# Antibody Fv mutations at the interface with an archaeal rhodanese-like protein

Target, a rhodanese-like domain-containing protein from Archaea: MTSFPIITAEELRGRLYSRQNILILDTNEKEYYDNGHIPGAKHLPYQGMVMELRKMNIPKNMEVITYCKNSMCTACHIAAEKLKILGYTNIKILVEGTDGWAKAGFRLEK

Starting Fv, with heavy (HC) and light (LC) chains each numbered sequentially: VH: EVQLQQSGAELVKPGASVKLSCTASGFDITDYAIHWVKQRPEKGLEWIGRINAKFGSTKYDPKFQDKATITADTSSNTAYLQLSSLTSEDTAVYYCAGSADYLLYYWGQGTTLTVSS VL: DIQMTQSPASLSASVGETVTITCRASGNDDFAFAWYQQKQGKSPQLLVYNIPISADGVPSRFSGSGSGTQYSLKINSLQPEDFGSYYCQHEFDSRYTFGGGTKLEIK

The predicted pose of the binder on its target:
């Protein structure tokens, strides 16, 4: 499977409400992102991600969480690998994605 | 259990059109993109295109843009591939496949299309 | 358009041997890659994706490797059920391209 720590929807929601300094990356296709994403998530699919991350000037030790649609999709794992190659040290994956977030009853933003 | 069941073999004449079907069970086609792949006898796989039924969006390989039309009927959980102006080059097995992302995780059994001049 | 070059086109090997199949894509290194197996008369099946992740139920003797635009599928200790055709595939901007395939035959 992956070598990255997993974060649950409940844990991620807790980080949002405590206003922790985290980066949440929605790695879905644009249509999915526009239809609903986790509050505060930035749309950053793995295609072209390296160039976009360089522009953002994000500290390498910042907590970064990647997600996609559900446990059957792999885009968030690809994104996590690219982050690791770029030197990011605190990467987690929300494997249940937007589907799991919504199933837990949590709001998606548009 | 996820399954993609394709329609049966077709024997058609050049110049005709044909519509192949791919019915999903075990998942809703609005949750996964449905792809179509062509394989001519003793040849490799060629991606035709896909439909995202949730958004009604399609994308095609340029080679098939004027040959193929992919549609979906969400009420019957079925995707369709229509091929027009058939020639002998269209003789092939056609597969449907589904995945939530770039992977073709679930494959139908294939439909053999024979275009006999 | 992105082109895939898969090599070799055919390969003869004996049970127990280790073989490697290679795929190269034109373009940049933002591709997602997958490997598929197709046995005679059957539909393709996903083997390896997101190098080096294997699909559920795929034996550990199958492994993927590579980076950028070049990727390999390695099959350690070939078994009789491994003979068939193998295809690499990439995705860019929701477009998919397959390699030309490798037919793996028993020697």
């Amino acid at each position: 499977m992956t070598s990255f720590p997993i974060i649950t929807a409940e844990e991620l929601r807790g980080r949002l409400y405590s206003r922790q300094n985290i980066l949440i990356l929605d790695t879905n296709e644009k249509e999915y992102y526009d239809n609903g994403h986790i509050p505060g998530a930035k749309h950053l699919p793995y295609q072209g991600m390296v160039m976009e991350l360089r522009k953002m000037n994000i500290p390498k030790n910042m907590e970064v969480i990647t997600y996609c649609k559900n446990s059957m999709c792999t885009a968030c794992h690809i994104a996590a690998e690219k982050l690791k190659i770029l030197g990011y040290t605190n990467i987690k994956i929300l494997v249940e994605g937007t589907d799991g977030w919504a199933k837990a009853g949590f709001r998606l933003e548009k | 259990e996820v399954q993609l069941q394709q329609s049966g073999a077709e024997l058609v004449k050049p110049g005709a059109s044909v519509k192949l079907s791919c019915t999903a069970s075990g998942f809703d086609i609005t949750d996964y993109a449905i792809h179509w792949v062509k394989q001519r006898p003793e040849k490799g796989l060629e991606w035709i295109g896909r439909i995202n039924a949730k958004f009604g969006s399609t994308k095609y390989d340029p080679k098939f843009q004027d040959k193929a039309t992919i549609t979906a009927d969400t009420s019957s959980n079925t995707a369709y591939l229509q091929l027009s102006s058939l020639t002998s080059e269209d003789t092939a097995v056609y597969y449907c496949a589904g995945s939530a992302d770039y992977l073709l995780y679930y494959w139908g059994q294939g439909t053999t299309l024979t275009v006999s001049s | 358009d992105i082109q895939m070059t898969q090599s070799p086109a055919s390969l003869s090997a004996s049970v127990g041997e280790t073989v490697t199949i290679t795929c190269r894509a034109s373009g940049n290194d933002d591709f997602a890659f997958a490997w598929y197996q197709q046995k005679q008369g059957k539909s393709p099946q996903l083997l390896v994706y997101n190098i080096p992740i294997s699909a559920d139920g795929v034996p550990s003797r199958f492994s993927g490797s590579g980076s950028g635009t070049q990727y390999s599928l390695k099959i350690n200790s070939l078994q009789p059920e491994d003979f068939g055709s193998y295809y690499c595939q990439h995705e860019f901007d929701s477009r998919y391209t397959f390699g030309g395939g490798t037919k793996l035959e028993i020697k």

All structures and binding effects here are computed and would need confirmation by experiment.

## CDR-H2, CDR-H3 and the light-chain loops

Trial 1 combines HC N52L, HC S57Y and LC N50H. In the parent (the best design so far), HC N52 and S57 hydrogen-bond to target Y32 and E31, respectively, and LC N50 rests against target I78. Predicted binding deteriorates sharply, and no reliable complex is modelled. Replacing small polar partners of the target's E31–Y32 helix with larger groups may be responsible.

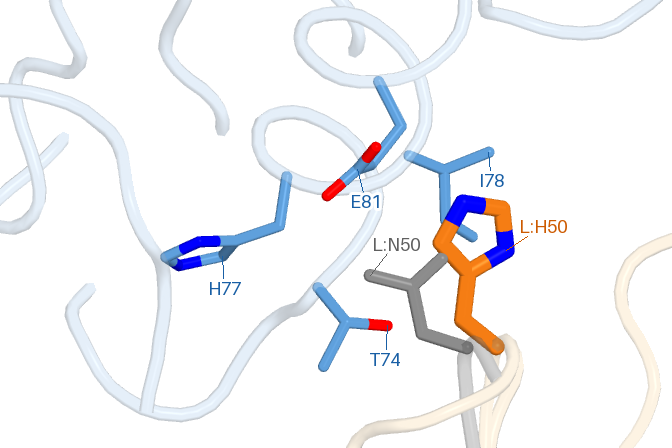
LC N50H, laid onto the parent's pose near target T74, H77, I78 and E81, with the old side chain gray, the new one orange and target residues blue. Only one of the repeated predictions is pictured each time, with dashes for its possible hydrogen bonds; a bond that most other predictions lack is treated as absent in the text.

Trial 2 makes HC D101G, HC Y102T and LC D29L. HC D101 contacts target C73 and hydrogen-bonds to T74, HC Y102 lies against target Y46 and I78, and the LC D29 backbone bonds to target K82. With these mutations, binding is expected to weaken greatly. The placement is uncertain, plausibly because glycine cannot supply the aspartate's side-chain bonds.

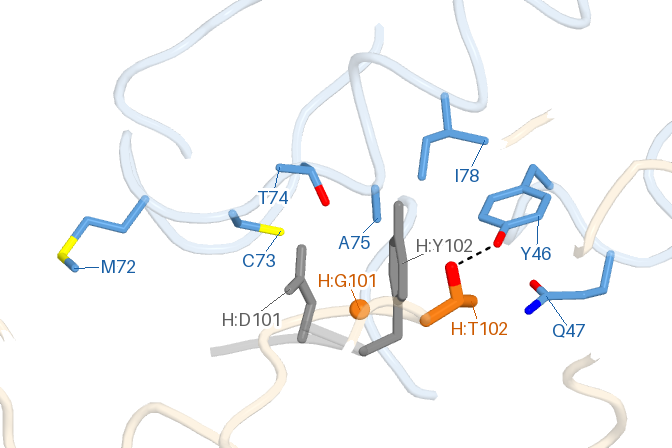
HC Y102T and D101G near target Y46, C73, T74 and I78.

Trial 3 introduces LC D29P and N50A, at residues contacting target K82 and I78, respectively. The pair appears detrimental to predicted binding. LC A50 still reaches target I78, but LC P29 has no stable contact, and LC S94 loses its bond to target E29. Proline may distort CDR-L1.

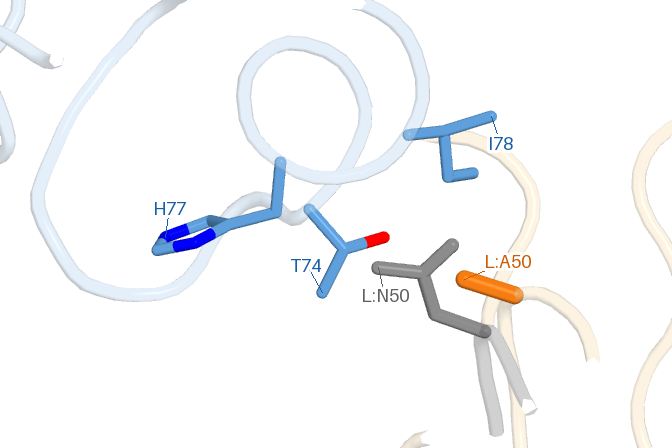
LC N50A near target T74, H77 and I78.

Trial 4 makes HC L103Q, LC I53K and LC D93N, at residues that only graze target T74, M1 and Q47, respectively. Predicted binding improves, and this variant becomes the parent. HC Q103 packs against and hydrogen-bonds to target T74, while LC K53 and N93 remain marginal, near target S71 and Q47. An amide suits threonine's hydroxyl and may explain the gain, although HC R50 loses its salt bridge to target E29 and HC D101 a bond to target T74.

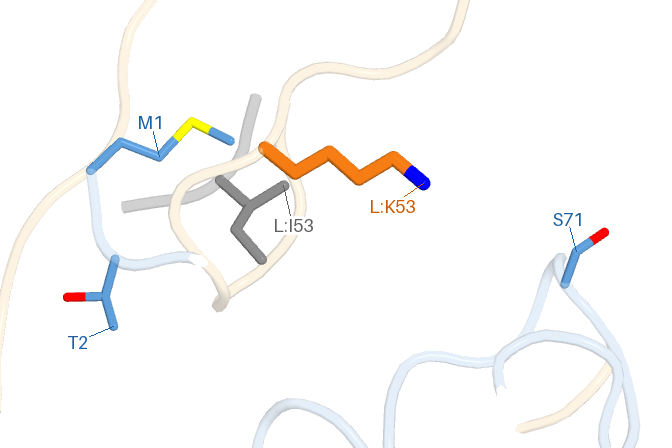
LC I53K near target M1, T2 and S71.

## CDR-H3 and its surroundings

Trial 5 combines HC Y105W, HC Y106F and LC P52M. Both tyrosines lie against target M72, and the proline brushes target M1, T2 and E81. If these are introduced, binding is predicted to weaken. HC F106 keeps its contact, but HC W105 nearly loses it and LC M52 has none. LC K53 gains a salt bridge to target E81 while LC D30 loses one to target K82, suggesting an unhelpful shift at the periphery.

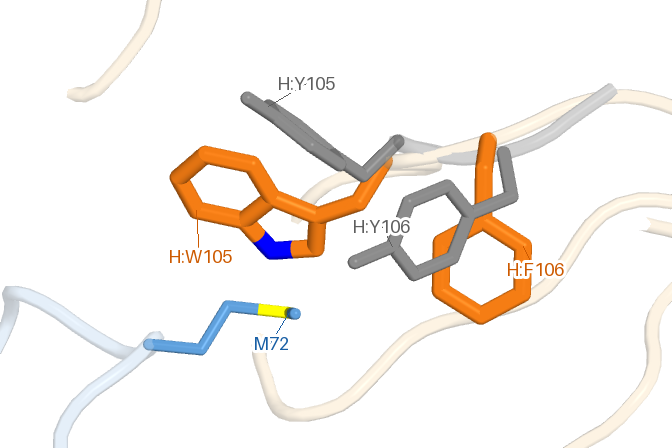
HC Y105W and Y106F beside target M72, with the old binder laid onto the new pose.

Trial 6 makes HC A100W, HC Q103S and LC N50L. The old residues respectively pack against target M72, bond to T74 and graze I78. The set appears strongly detrimental in the prediction, which yields no dependable pose. Tryptophan may be too large here, and serine too short to replace glutamine.

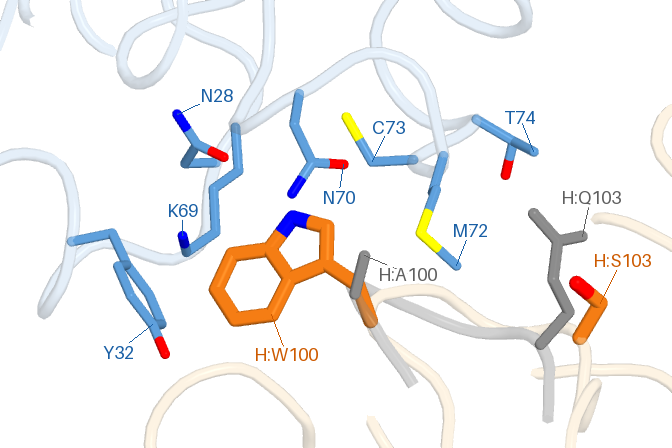
HC A100W and Q103S near target K69, M72, C73 and T74.

Trial 7 pairs HC A33Y, at a CDR-H1 position without stable contact, with HC Y102V, whose tyrosine rests on target Y46 and A75. Predicted binding improves greatly, making this the parent. HC Y33 hydrogen-bonds to target E29 and packs against E29 and Y32, whereas HC V102 only skims target Y46 and T74. The HC R50 salt bridge returns and HC N52 gains packing on target Y32, although contacts from HC D31, Q103 and Y106 recede. The new tyrosine probably fills unused space, its hydroxyl matching the glutamate, but neither mutation is tested alone.

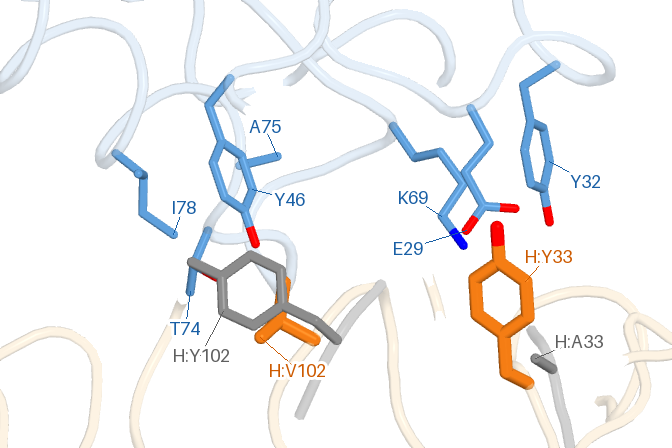
HC Y102V and A33Y near target E29, Y32, Y46 and A75.

Trial 8 combines HC A100G with LC F33L. The alanine packs against target M72 and C73 and bonds through its backbone to K69; the phenylalanine has no stable target contact. With this pair, binding is expected to weaken. Glycine retains the backbone bond but loses the packing, and LC L33 adds no contact. HC Y32 now meets target M72, while HC Y33 loses packing on target Y32. The alanine methyl probably fills a useful niche.

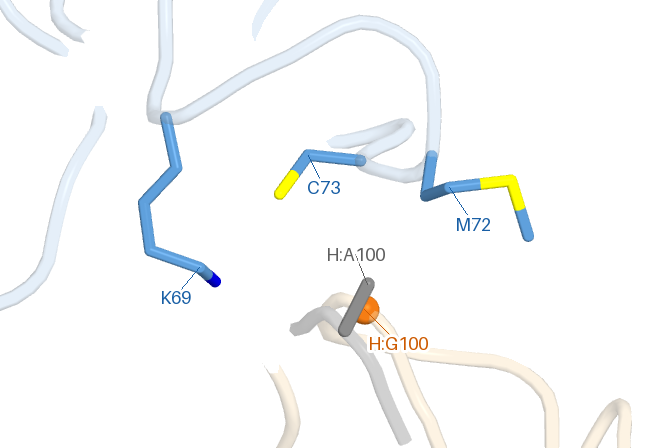
HC A100G near target K69, M72 and C73.

Trial 9 repeats HC A100G alongside LC P52K and F92E, where the parent's light chain contacts target M1 and Q47, respectively. The combination appears detrimental to modelled binding. LC K52 keeps its contact, LC E92 does not, and glycine again loses the packing on target M72 and C73. This repeated loss supports a role for the methyl without isolating it.

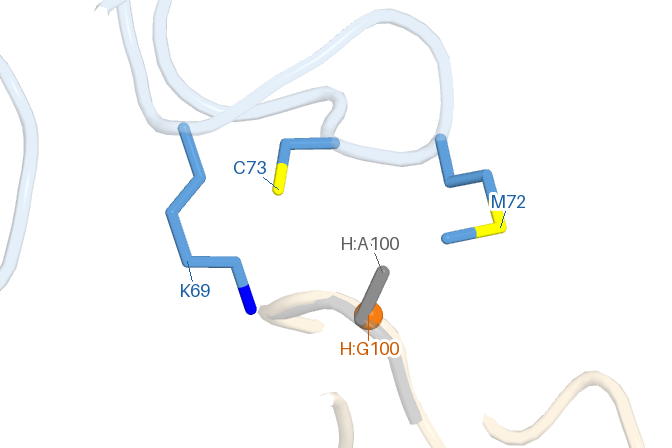
HC A100G beside target K69, M72 and C73.

Trial 10 makes HC D101F, HC Q103L and LC P52L. HC D101 hydrogen-bonds to target T74 and to the T74–A75 backbone, HC Q103 also bonds to target T74, and LC P52 touches target M1. Predicted binding deteriorates sharply. HC F101 spreads over target N28, E29, Y32, C73 and A75, but the hydrogen bonds disappear and both leucines make little or no contact. LC Y49 also leaves target T74. A carboxylate can accept bonds from exposed backbone NH groups at the start of the target's T74 helix, a role that hydrophobic bulk probably cannot replace.

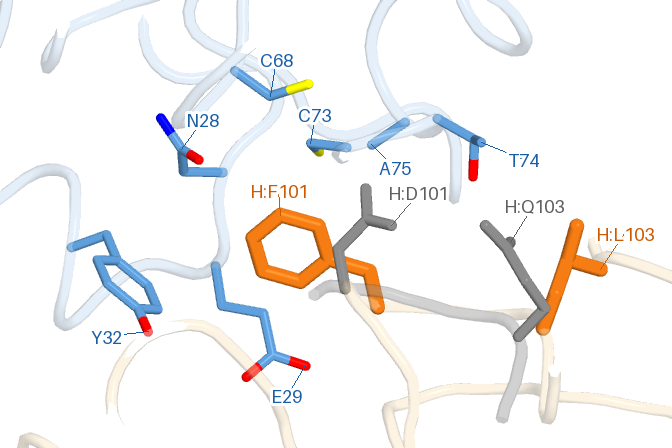
HC D101F and Q103L near target Y32, C73, T74 and A75.

## CDR-L3 and the heavy-chain loops

Trial 11 combines HC Y106H, LC E91D and LC F92I. The old residues respectively graze target M72, hydrogen-bond to Y46 and Q47, and pack against Q47. If these are introduced, binding is predicted to improve, and the variant becomes the parent. LC D91 preserves the bonds, while HC H106 and LC I92 lack stable contacts. HC V102 gains packing on target Y46, and LC D30 loses it on target Q47. The shorter acid may allow closer seating, but the contacts do not clearly explain the gain.

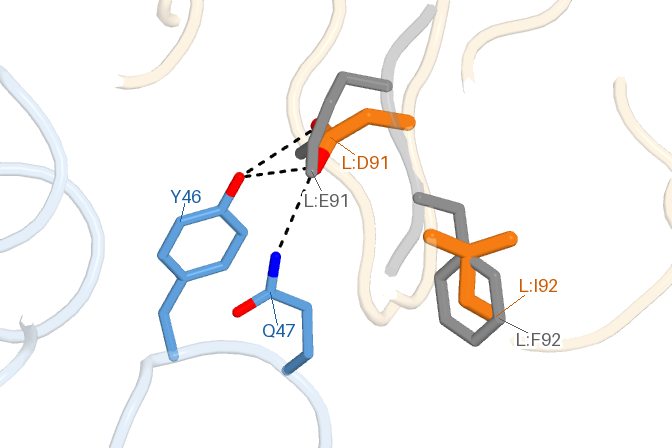
LC E91D and F92I beside target Y46 and Q47.

Trial 12 makes HC Y33V, HC A100Y and LC N50Q. HC Y33 engages target E29 and Y32, HC A100 contacts target M72 and C73, and LC N50 has no lasting contact. The set appears detrimental to predicted binding. HC V33 reaches nothing, HC Y100 retains only target M72, and LC Q50 picks up target T74 and H77. Losing the tyrosine's ring and hydroxyl at HC 33 likely outweighs this addition.

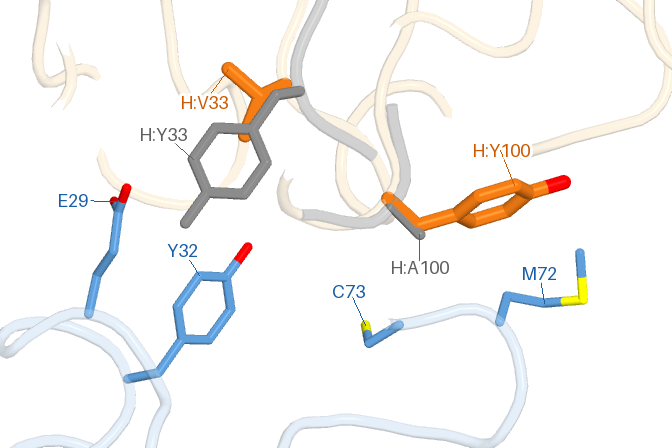
HC A100Y and Y33V near target E29, Y32, M72 and C73.

Trial 13 combines HC Y33R, N52F and D101N, replacing hydrogen-bond partners of target E29, Y32 and T74–A75, respectively. Predicted binding deteriorates greatly. HC R33 forms a salt bridge to target E29, but HC R50 loses its own, suggesting competition. HC F52 packs against target E29, E31 and Y32, and HC N101 against target C73 and A75, without the former hydrogen bonds. Those lost bonds plausibly contribute.

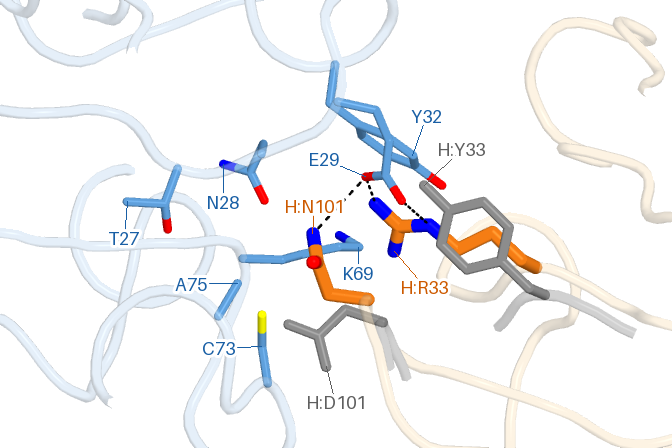
HC D101N and Y33R near target E29, Y32, C73 and A75.

Trial 14 pairs HC R50N, at the salt bridge to target E29, with LC D29Q, at a residue grazing target K82. With these mutations, binding is expected to weaken. Neither new residue holds a contact, and HC V102 loses packing on target Y46. Asparagine probably lacks the reach and charge that the glutamate favors.

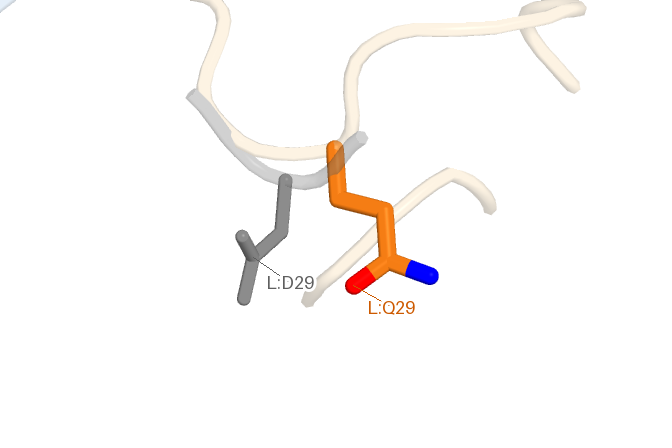
LC D29Q, with no target residue close enough to be drawn.

Trial 15 makes HC Y33A, N52S and D101N, again at the partners of target E29, Y32 and T74–A75. The set appears strongly detrimental to computed binding. HC A33 loses contact, HC S52 only brushes target Y32, and HC N101 again packs without hydrogen bonding. Despite its similar shape, neutral asparagine seems a poor substitute for this aspartate.

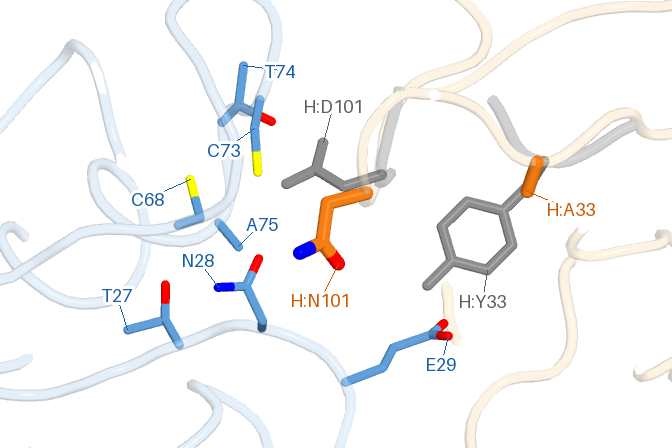
HC D101N and Y33A near target E29, C73, T74 and A75.

## Packing around the target's N35 and T74

Trial 16 combines HC F55M and framework mutation LC Y49E. The phenylalanine covers target E31, Y32 and N35, and the tyrosine rests against target T74. Predicted binding deteriorates sharply. Methionine reaches the same residues, whereas glutamate makes only slight contact. Flat aromatic rings may fit these helical surfaces better than flexible or charged groups, although the two effects cannot be separated.

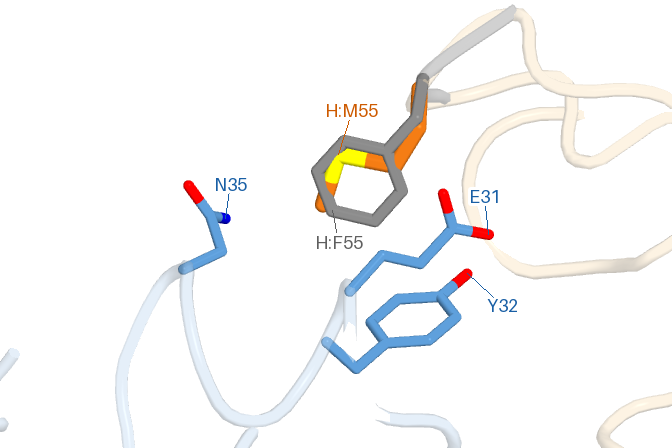
HC F55M against target E31, Y32 and N35.

Trial 17 makes HC A100L, HC D101S and LC P52N, at residues contacting target M72–C73, C73–A75 and M1, respectively. If these are introduced, binding is predicted to weaken greatly. Leucine retains the packing, and asparagine bonds to the target M1 backbone. Serine still bonds to target T74 but loses C73 and A75. HC D31 gains a salt bridge to target K69 and LC F31 meets target E81 and I85, yet these apparently cannot offset the missing carboxylate or possible crowding by leucine.

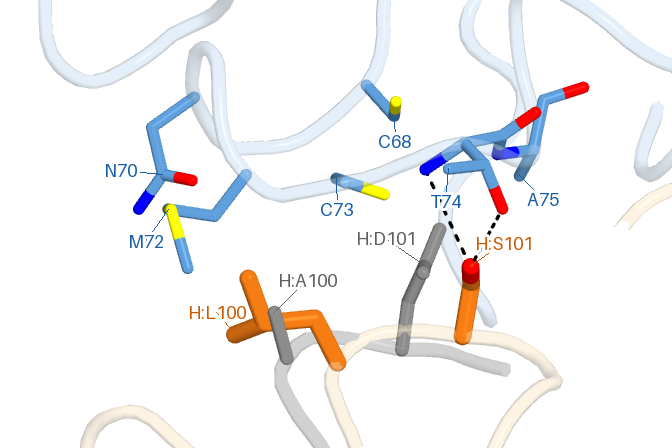
HC D101S and A100L near target M72, C73, T74 and A75.

## The resulting interface

The best design comes from trial 11 and carries HC A33Y, Y102V, L103Q and Y106H with LC I53K, E91D, F92I and D93N. It is predicted to bind much better than the starting Fv, with a confidently modelled interface.

Final sequence: VH: EVQLQQSGAELVKPGASVKLSCTASGFDITDYYIHWVKQRPEKGLEWIGRINAKFGSTKYDPKFQDKATITADTSSNTAYLQLSSLTSEDTAVYYCAGSADVQLYHWGQGTTLTVSS VL: DIQMTQSPASLSASVGETVTITCRASGNDDFAFAWYQQKQGKSPQLLVYNIPKSADGVPSRFSGSGSGTQYSLKINSLQPEDFGSYYCQHDINSRYTFGGGTKLEIK

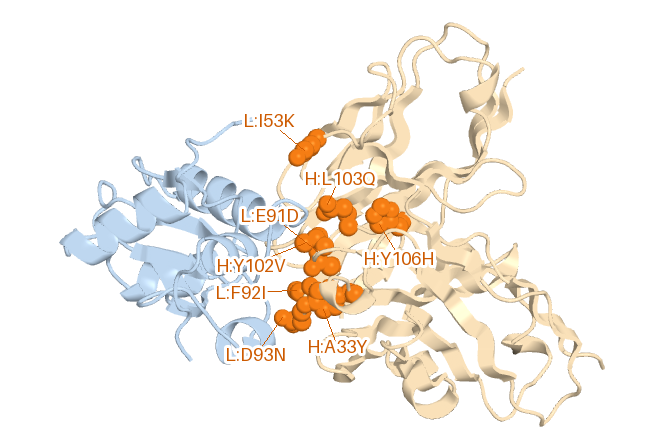
The final complex, with the target pale blue, the binder pale orange and side chains that differ from the start as orange spheres.

Because mutations come in groups, preferences at single positions are inferences. Around target M72–A75, the predictions favor alanine at HC 100, aspartate at HC 101, glutamine at HC 103 and tyrosine at LC 49. Around target E29–N35, they favor HC Y33 and R50 for the glutamate, small polar HC N52 and S57 for hydrogen bonds, and aromatic HC F55 for packing. Target Y46 and Q47 suit an acid at LC 91, with compact HC V102 alongside, and target K82 pairs with LC D30.

The predictions disfavor replacing HC D101, since every such variant fares much worse. They also argue against shrinking or enlarging HC A100, removing HC Y33 or R50, and exchanging established hydrogen bonds for hydrophobic bulk.